# Editing a minibinder against a fungal protein kinase

The target was a non-specific serine/threonine protein kinase from *Suillus fuscotomentosus*.

Target sequence: MDKVPVRVDGRFRLGDILESGSYTVVYRAQNIIKDVAVAVKLEPIAHSSSVQREYNILKHLEGSVGIPCVIWFGRESMYHALVLDLLGPSLHNLFLAHNQKFSLNMVVNIGDQLLSHLEYIHSHNYVHGDIKPQNVVVGLGNLKDTAFIIDSLWSPHFEYLLGCIMSIEVEA

Starting binder sequence: RRRRRLLESVILAMVRLLSWALGGRPDVRDMLERIAEAFDGDDEAFDEVRREIDDLFAGEPELAKLLRNLLDFVRAAKRR

Computed backbone of the complex, before any changes:
């Protein structure tokens, strides 16, 4: 049984779990040097391809609004760890907090941002295979009106995989 | 066909978001389908869908703008 580390990279002290998946857990963590909160995604090295792939995709896409910024990636004990900026609530959580209703202006604003983000991602030959309200979050503070797309279900070779699928389908 | 797969991903994402956020409005869902169908048409098909957006959503100008932006995205994707 591999214990979850107390710290990542010596400076990110893990705290509460923010989200759990099949093989990955996302923690709220504190940068003990800068005294700011971050998010840390851990995945056992034995199942490390998902977090490693997410890191590679985020680095490839970095520099665009709506793409989470990578702070650090590396190995900690028996885990790969991806450290990201801490973001705010999901659209799902906001929907519940707003009595299950968004204003039209909010929907349009979020929709416009998502369209731009998806265009950017697809122009770099990636597909986000699971866009849903739980995978769209807003930022914190000054970024509270900025939408971000999160999740580990990225397909880094969409153009290649699509080409293979399309070739098979056309021949059939 | 590559462009169809990319387009389908964006359309599905927008359909899921808009249907969820707006309580599953059939008029919005039908329009999103019309926008997707325009990909297989010519410039006249896109112009027709734009007129439909303007007619059907005249009372909701911000929503109409979002739908027109999506139509423009689909049109640009066809040219790539």
């Amino acid at each position: 049984m591999d214990k979850v580390p107390v710290r990542v990279d010596g400076r990110f002290r893990l705290g509460d779990i923010l989200e759990s998946g099949s093989y990955t857990v996302v923690y709220r963590a504190q940068n003990i040097i800068k005294d700011v909160a971050v998010a840390v995604k851990l995945e056992p090295i034995a199942h490390s391809s998902s977090v490693q792939r997410e890191y590679n995709i985020l680095k490839h896409l970095e520099g665009s609004v709506g793409i989470p910024c990578v702070i650090w990636f590396g190995r900690e004990s028996m885990y790969h760890a991806l450290v990201l900026d801490l973001l705010g609530p999901s659209l799902h959580n906001l929907f519940l907090a707003h009595n299950q209703k968004f204003s039209l202006n909010m929907v349009v604003n979020i929709g416009d941002q998502l369209l731009s983000h998806l265009e950017y991602i697809h122009s770099h030959n990636y597909v986000h295979g699971d866009i849903k309200p739980q995978n769209v979050v807003v930022g914190l503070g000054n970024l509270k009106d900025t939408a971000f797309i999160i999740d580990s279900l990225w397909s880094p070779h969409f153009e290649y995989l699509l080409g293979c699928i399309m070739s098979i389908e056309v021949e059939a | 066909r590559r462009r169809r797969r990319l387009l389908e991903s964006v359309i599905l994402a927008m359909v899921r978001l808009l249907s969820w956020a707006l309580g599953g409005r059939p008029d919005v869902r039908d329009m999103l389908e019309r926008i997707a169908e325009a990909f297989d048409g010519d410039d006249e098909a896109f112009d027709e869908v734009r007129r439909e957006i303007d007619d059907l959503f005249a009372g909701e100008p911000e929503l109409a703008k979002l739908l027109r932006n999506l139509l423009d995205f689909v049109r640009a994707a066809k040219r790539r």

All structures were predicted, and each outcome was computed by comparing modelled interfaces rather than measured.

## 1. Phe73→Tyr

Phe73→Tyr was predicted to improve binding. On binder helix 4, either ring lay against target Leu115 and Glu119, but tyrosine added a hydrogen bond to target His122, a plausible source of the gain. The binder also shifted, bringing its Leu22 against target Leu104. This variant became the parent sequence.

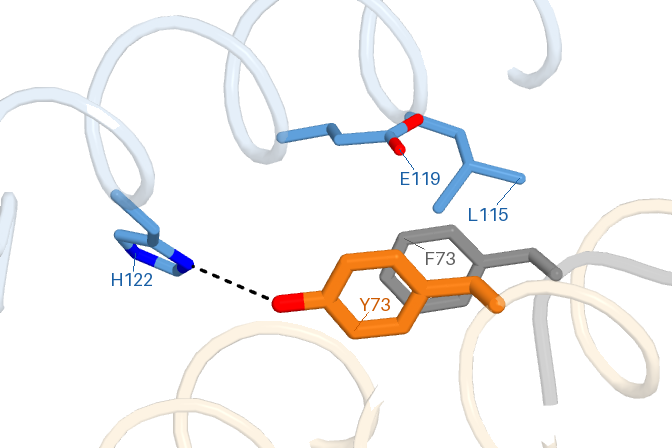
Phe73→Tyr beside target Leu115, Glu119 and His122, with the old side chain gray, the new one orange and target residues blue. Throughout, dashed lines are the polar contacts of just the one model drawn; only those that persist from model to model count as bonds in the text.

## 2. Leu7→Ile

With Leu7→Ile, the modelled interface improved. Neither side chain at this helix 1 position touched the target consistently, so although the binder moved, the contacts did not explain the gain. The edit was kept.

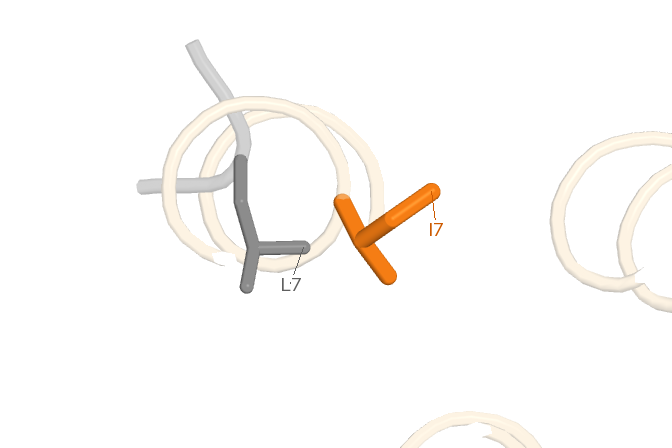
Leu7→Ile, with no target residue near enough to draw.

## 3. Ala13→Leu + Arg16→Val

Ala13→Leu + Arg16→Val left predicted binding about the same. On helix 1, leucine reached beyond target Ile131 to Lys132 and Pro133. Valine gave up arginine's salt bridges to target Asp130 and Glu169 and its hydrogen bond to the Ile131 backbone. Added packing may have offset these polar losses. Neither edit was retained.

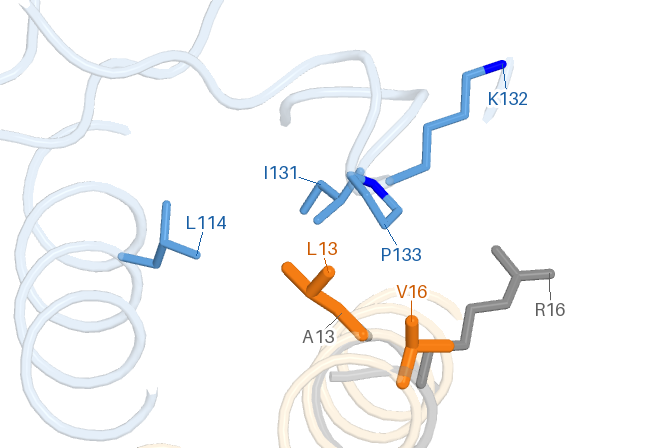
Ala13→Leu + Arg16→Val in the new pose, near target Leu114, Ile131, Lys132 and Pro133.

## 4. Gly23→Ser

Gly23→Ser was expected to hurt binding and was dropped. Neither loop residue made a lasting target contact, although binder Glu62 lost touch with target Val108. The loop may have preferred a backbone shape more accessible to glycine.

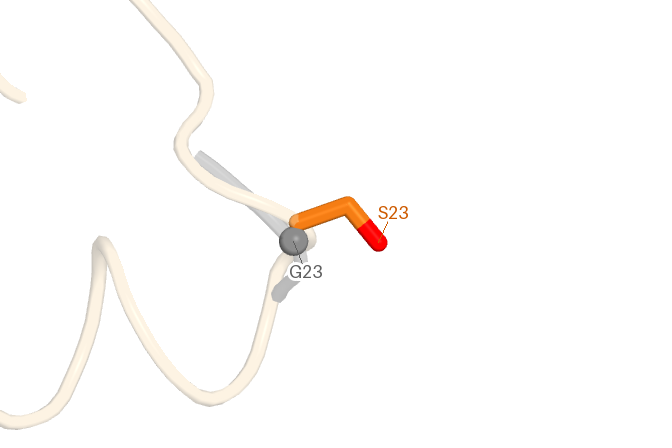
Gly23→Ser in the new pose, with no target residue close enough to show.

## 5. Leu6→Trp + Ala21→Glu + Leu66→Ile + Tyr73→Asp

Leu6→Trp + Ala21→Glu + Leu66→Ile + Tyr73→Asp came out far behind in the prediction and was discarded. The variant could not be placed reliably. Binder Ala21 and Tyr73 had rested on target Val107 and Leu115, respectively, so introducing charges beside these nonpolar residues may have been costly, but no single edit could be blamed.

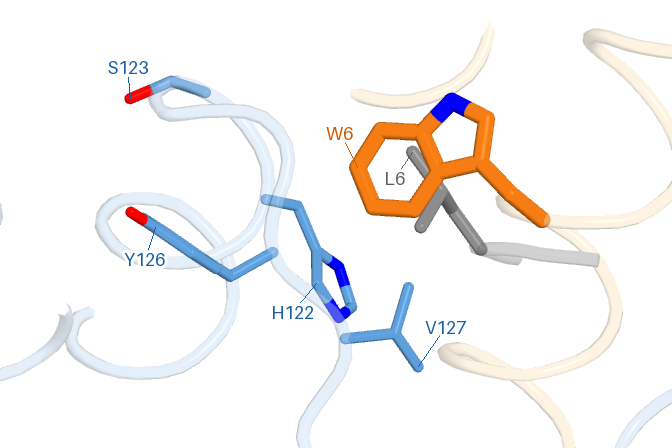
Leu6→Trp overlaid on the earlier pose, near target His122, Ser123, Tyr126 and Val127.

## 6. Ala13→Gly + Arg16→Tyr

Ala13→Gly + Arg16→Tyr came out roughly level in the prediction. Glycine only grazed target Ile131, while tyrosine traded arginine's polar bonds for packing against target Pro133. As in variant 3, those bonds appeared replaceable. The parent sequence stayed unchanged.

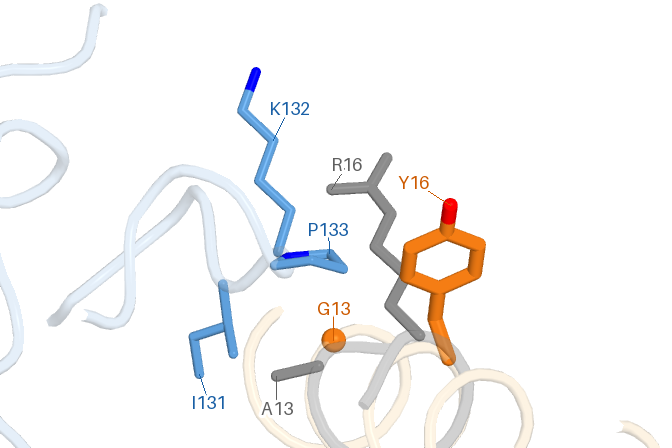
Ala13→Gly + Arg16→Tyr in the new pose, beside target Ile131, Lys132 and Pro133.

## 7. Ala13→Trp + Leu70→Trp

The modelled interface deteriorated sharply with Ala13→Trp + Leu70→Trp, and no dependable placement emerged. Binder Ala13 had sat against target Ile131, and binder Leu70 had brushed target Leu115. One or both sites probably lacked room for an indole ring. Both edits were dropped.

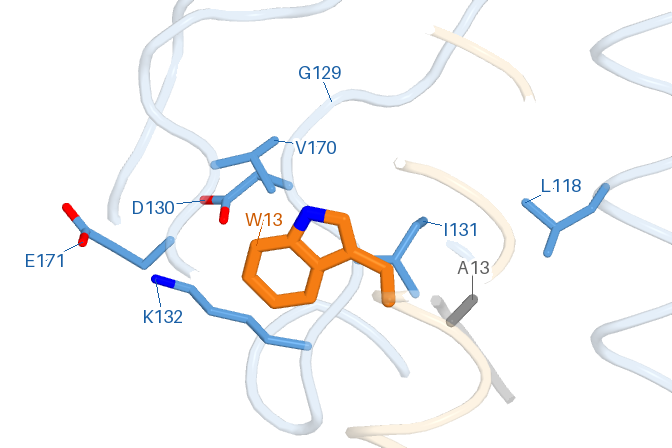
Ala13→Trp among target residues including Leu118, Gly129, Asp130 and Ile131.

## 8. Glu62→Phe

Glu62→Phe was predicted to impair binding severely and was not kept. Both side chains on helix 4 touched target Val108, leaving the loss unexplained by the contacts. A nonpolar neighbour was thus no guarantee that a nonpolar replacement would help.

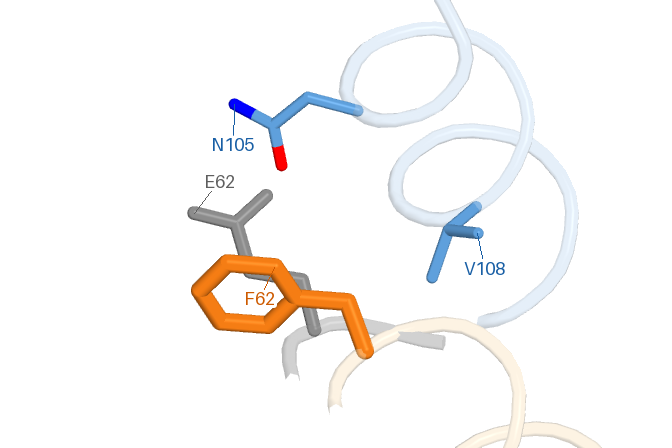
Glu62→Phe beside target Asn105 and Val108.

## 9. Arg5→Lys + Tyr73→Phe

The Arg5→Lys + Tyr73→Phe variant was predicted to bind more weakly and was set aside. Binder position 5 had no stable target contact with either residue. Restoring phenylalanine removed the hydrogen bond to target His122, the likelier cause given variant 1, although the binder also shifted.

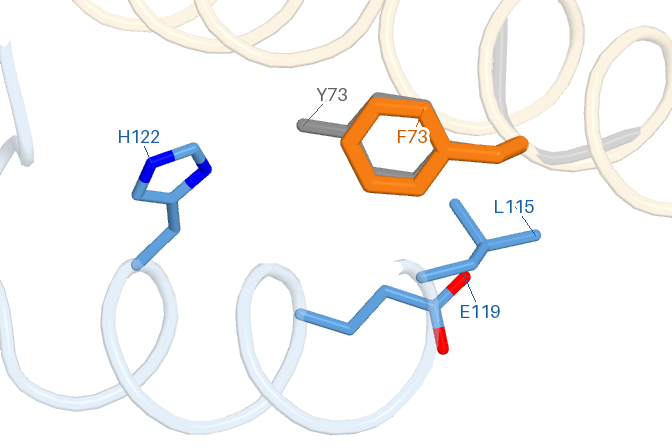
Tyr73→Phe in the new pose, with target Leu115, Glu119 and His122.

## 10. Leu6→Ala + Trp20→Phe

Leu6→Ala + Trp20→Phe was expected to help binding. On helix 1, alanine still touched target His122, while phenylalanine kept target His92, Phe95 and Pro133 but released Leu91 and Phe102. Binder Ala21 now met target Phe102, and binder Arg16 met target Lys132. Smaller side chains may have let the helix settle better, though their separate effects were unknown. Both entered the parent sequence.

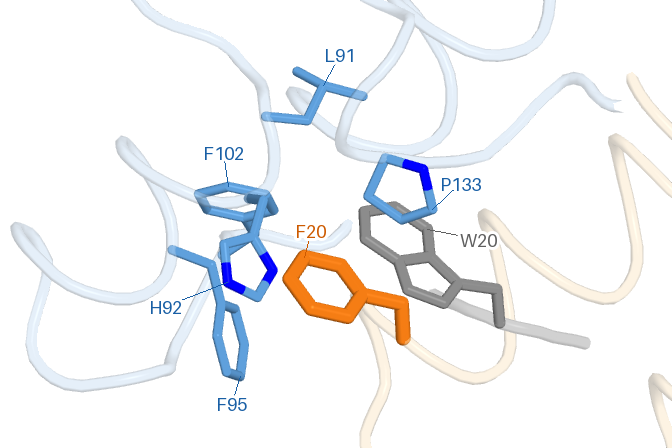
Trp20→Phe among target Leu91, His92, Phe95, Phe102 and Pro133.

## 11. Phe57→Ala + Asp72→Ala

Phe57→Ala + Asp72→Ala came out behind in the prediction and was not retained. These positions, on helices 3 and 4, had no persistent target contacts before or after. Any cost may have arisen within the binder's own fold.

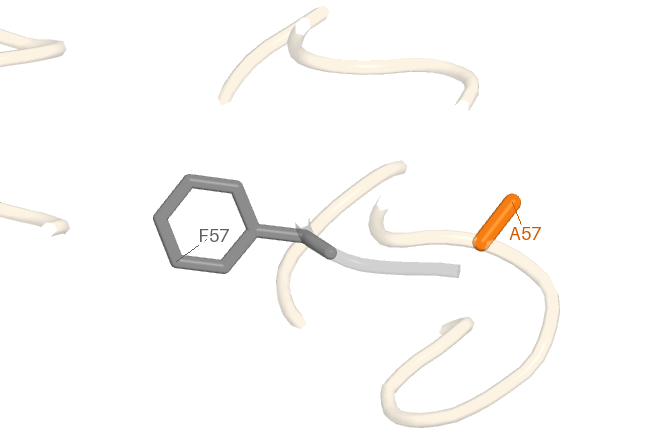
Phe57→Ala in the new pose, with no target residue within drawing range.

## 12. Val10→Glu + Met14→Leu + Gly24→Ser + Ala76→Arg

The variant carrying Val10→Glu + Met14→Leu + Gly24→Ser + Ala76→Arg was predicted to bind more tightly and became the parent sequence. On helix 1, valine had touched only target Leu118. Glutamate kept that contact, reached target Val127 and Ile131, and hydrogen-bonded to His122 and the backbone of His128 and Gly129. This target loop apparently offered the donors that a carboxylate needs.

Binder Leu14 kept methionine's contacts with target Leu114 and Leu115 and exchanged Gly111 for Leu118. On helix 4, Arg76 formed a new salt bridge with target Glu119, while the binder's loop residue Ser24 made no lasting contact. The binder shifted, and its Arg16 lost polar bonds to target Asp130 and Ile131. No edit could be credited alone.

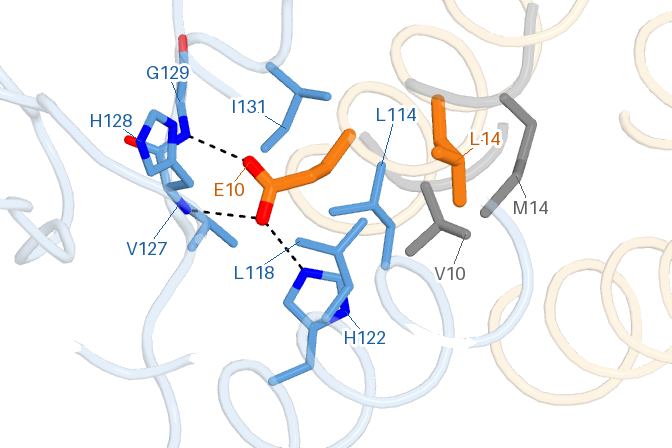
Val10→Glu + Met14→Leu with target residues including Leu114, Leu118, His122, His128 and Gly129.

## 13. Leu22→Arg + Leu70→Glu

Leu22→Arg + Leu70→Glu was expected to hurt binding greatly and was discarded. Arginine preserved the contacts with target Leu104 and Val107 and added a hydrogen bond to the Phe102 backbone. Glutamate only skimmed target Gly111 and Leu115, whereas leucine had packed against Leu115. Placing charge on this nonpolar surface probably outweighed the added bond.

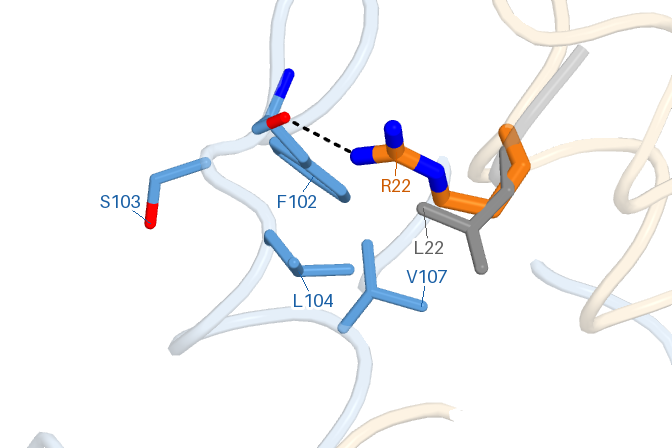
Leu22→Arg near target Phe102, Ser103, Leu104 and Val107.

## 14. Ala21→Gly

Ala21→Gly made little difference to predicted binding. The methyl group's packing against target Phe102 and Val107 gave way to a backbone hydrogen bond with Phe102. Nearby helix 1 contacts also rearranged, and gains and losses seemingly balanced. The parent sequence kept alanine.

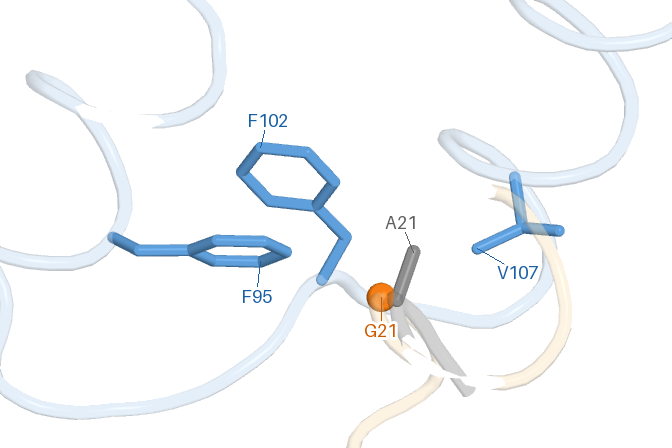
Ala21→Gly beside target Phe95, Phe102 and Val107.

## 15. Arg1→Ile + Leu14→Lys

Arg1→Ile + Leu14→Lys was predicted to impair binding drastically, leaving the binder's placement uncertain. Its terminal Arg1 had made no steady contact, whereas its Leu14 had nestled among target Leu114, Leu115 and Leu118. Burying lysine there was the more plausible cause. Neither edit was kept.

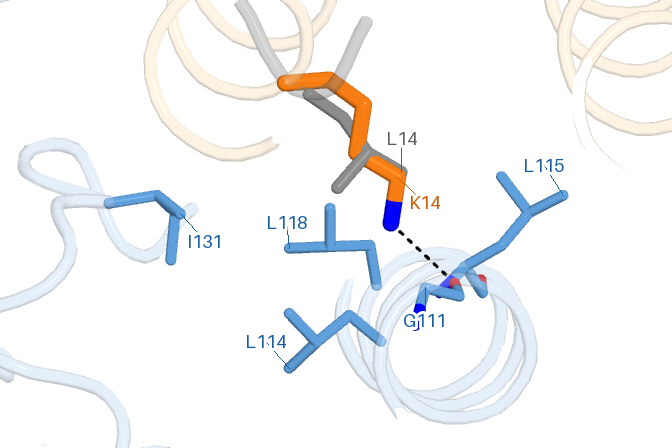
Leu14→Lys among target Gly111, Leu114, Leu115, Leu118 and Ile131.

## 16. Ala13→Met + Tyr73→Asn

With Ala13→Met + Tyr73→Asn, the modelled interface deteriorated. Methionine extended alanine's contact with target Ile131 to Gly129 and Asp130. Asparagine still touched target Leu115 and Glu119 but lost the hydrogen bond to His122. That loss fitted variants 1 and 9, though methionine could also have contributed. The parent sequence stood.

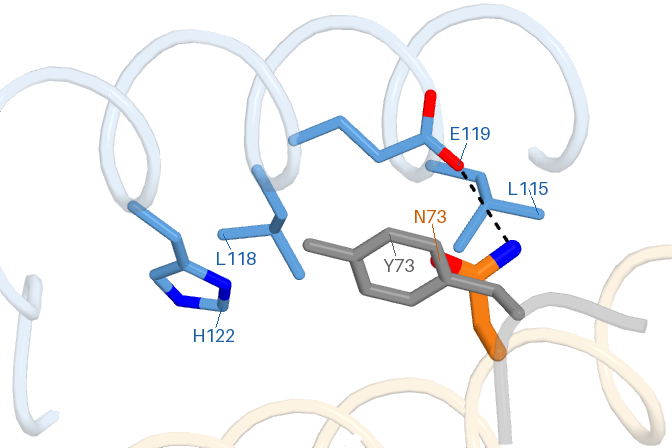
Tyr73→Asn beside target Leu115, Leu118, Glu119 and His122.

## What the predictions favored

Variant 12 was the best design overall, far ahead of the start in the prediction. It carried Leu6→Ala + Leu7→Ile + Val10→Glu + Met14→Leu + Trp20→Phe + Gly24→Ser + Phe73→Tyr + Ala76→Arg.

Final binder sequence: RRRRRAIESEILALVRLLSFALGSRPDVRDMLERIAEAFDGDDEAFDEVRREIDDLFAGEPELAKLLRNLLDYVRRAKRR

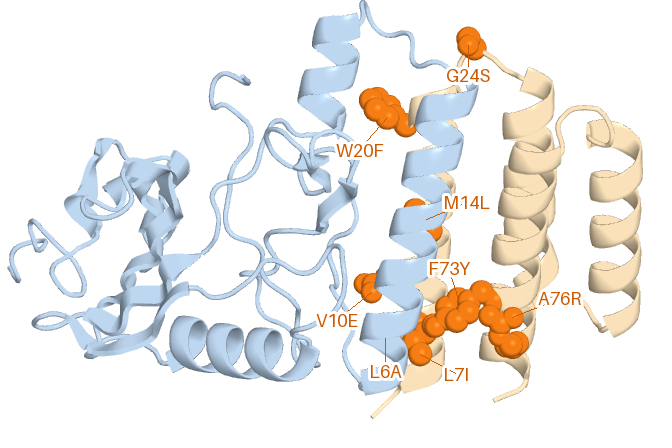
The final complex, with the target pale blue, the binder pale orange and side chains changed from the start as orange spheres.

The predictions favored a nonpolar face built from binder helices 1 and 4. Leucines at binder positions 14, 17, 22, 63, 66 and 70 covered the target's helical surface from Leu104 to Leu118. Binder Phe20 met target Phe95 and Pro133, and small side chains sufficed at binder positions 13 and 21.

Beside that face, they favored polar groups with matching partners: binder Tyr73 with target His122, binder Glu10 with the same histidine and the nearby loop backbone, and binder Arg76 with target Glu119. Of these, only tyrosine was tested alone.

They disfavored replacing binder Tyr73, putting serine at position 23 or phenylalanine at 62, and trimming 57 and 72 together. Combined edits also argued against paired tryptophans at 13 and 70, and against charges at the nonpolar binder positions 14, 21, 22 and 70.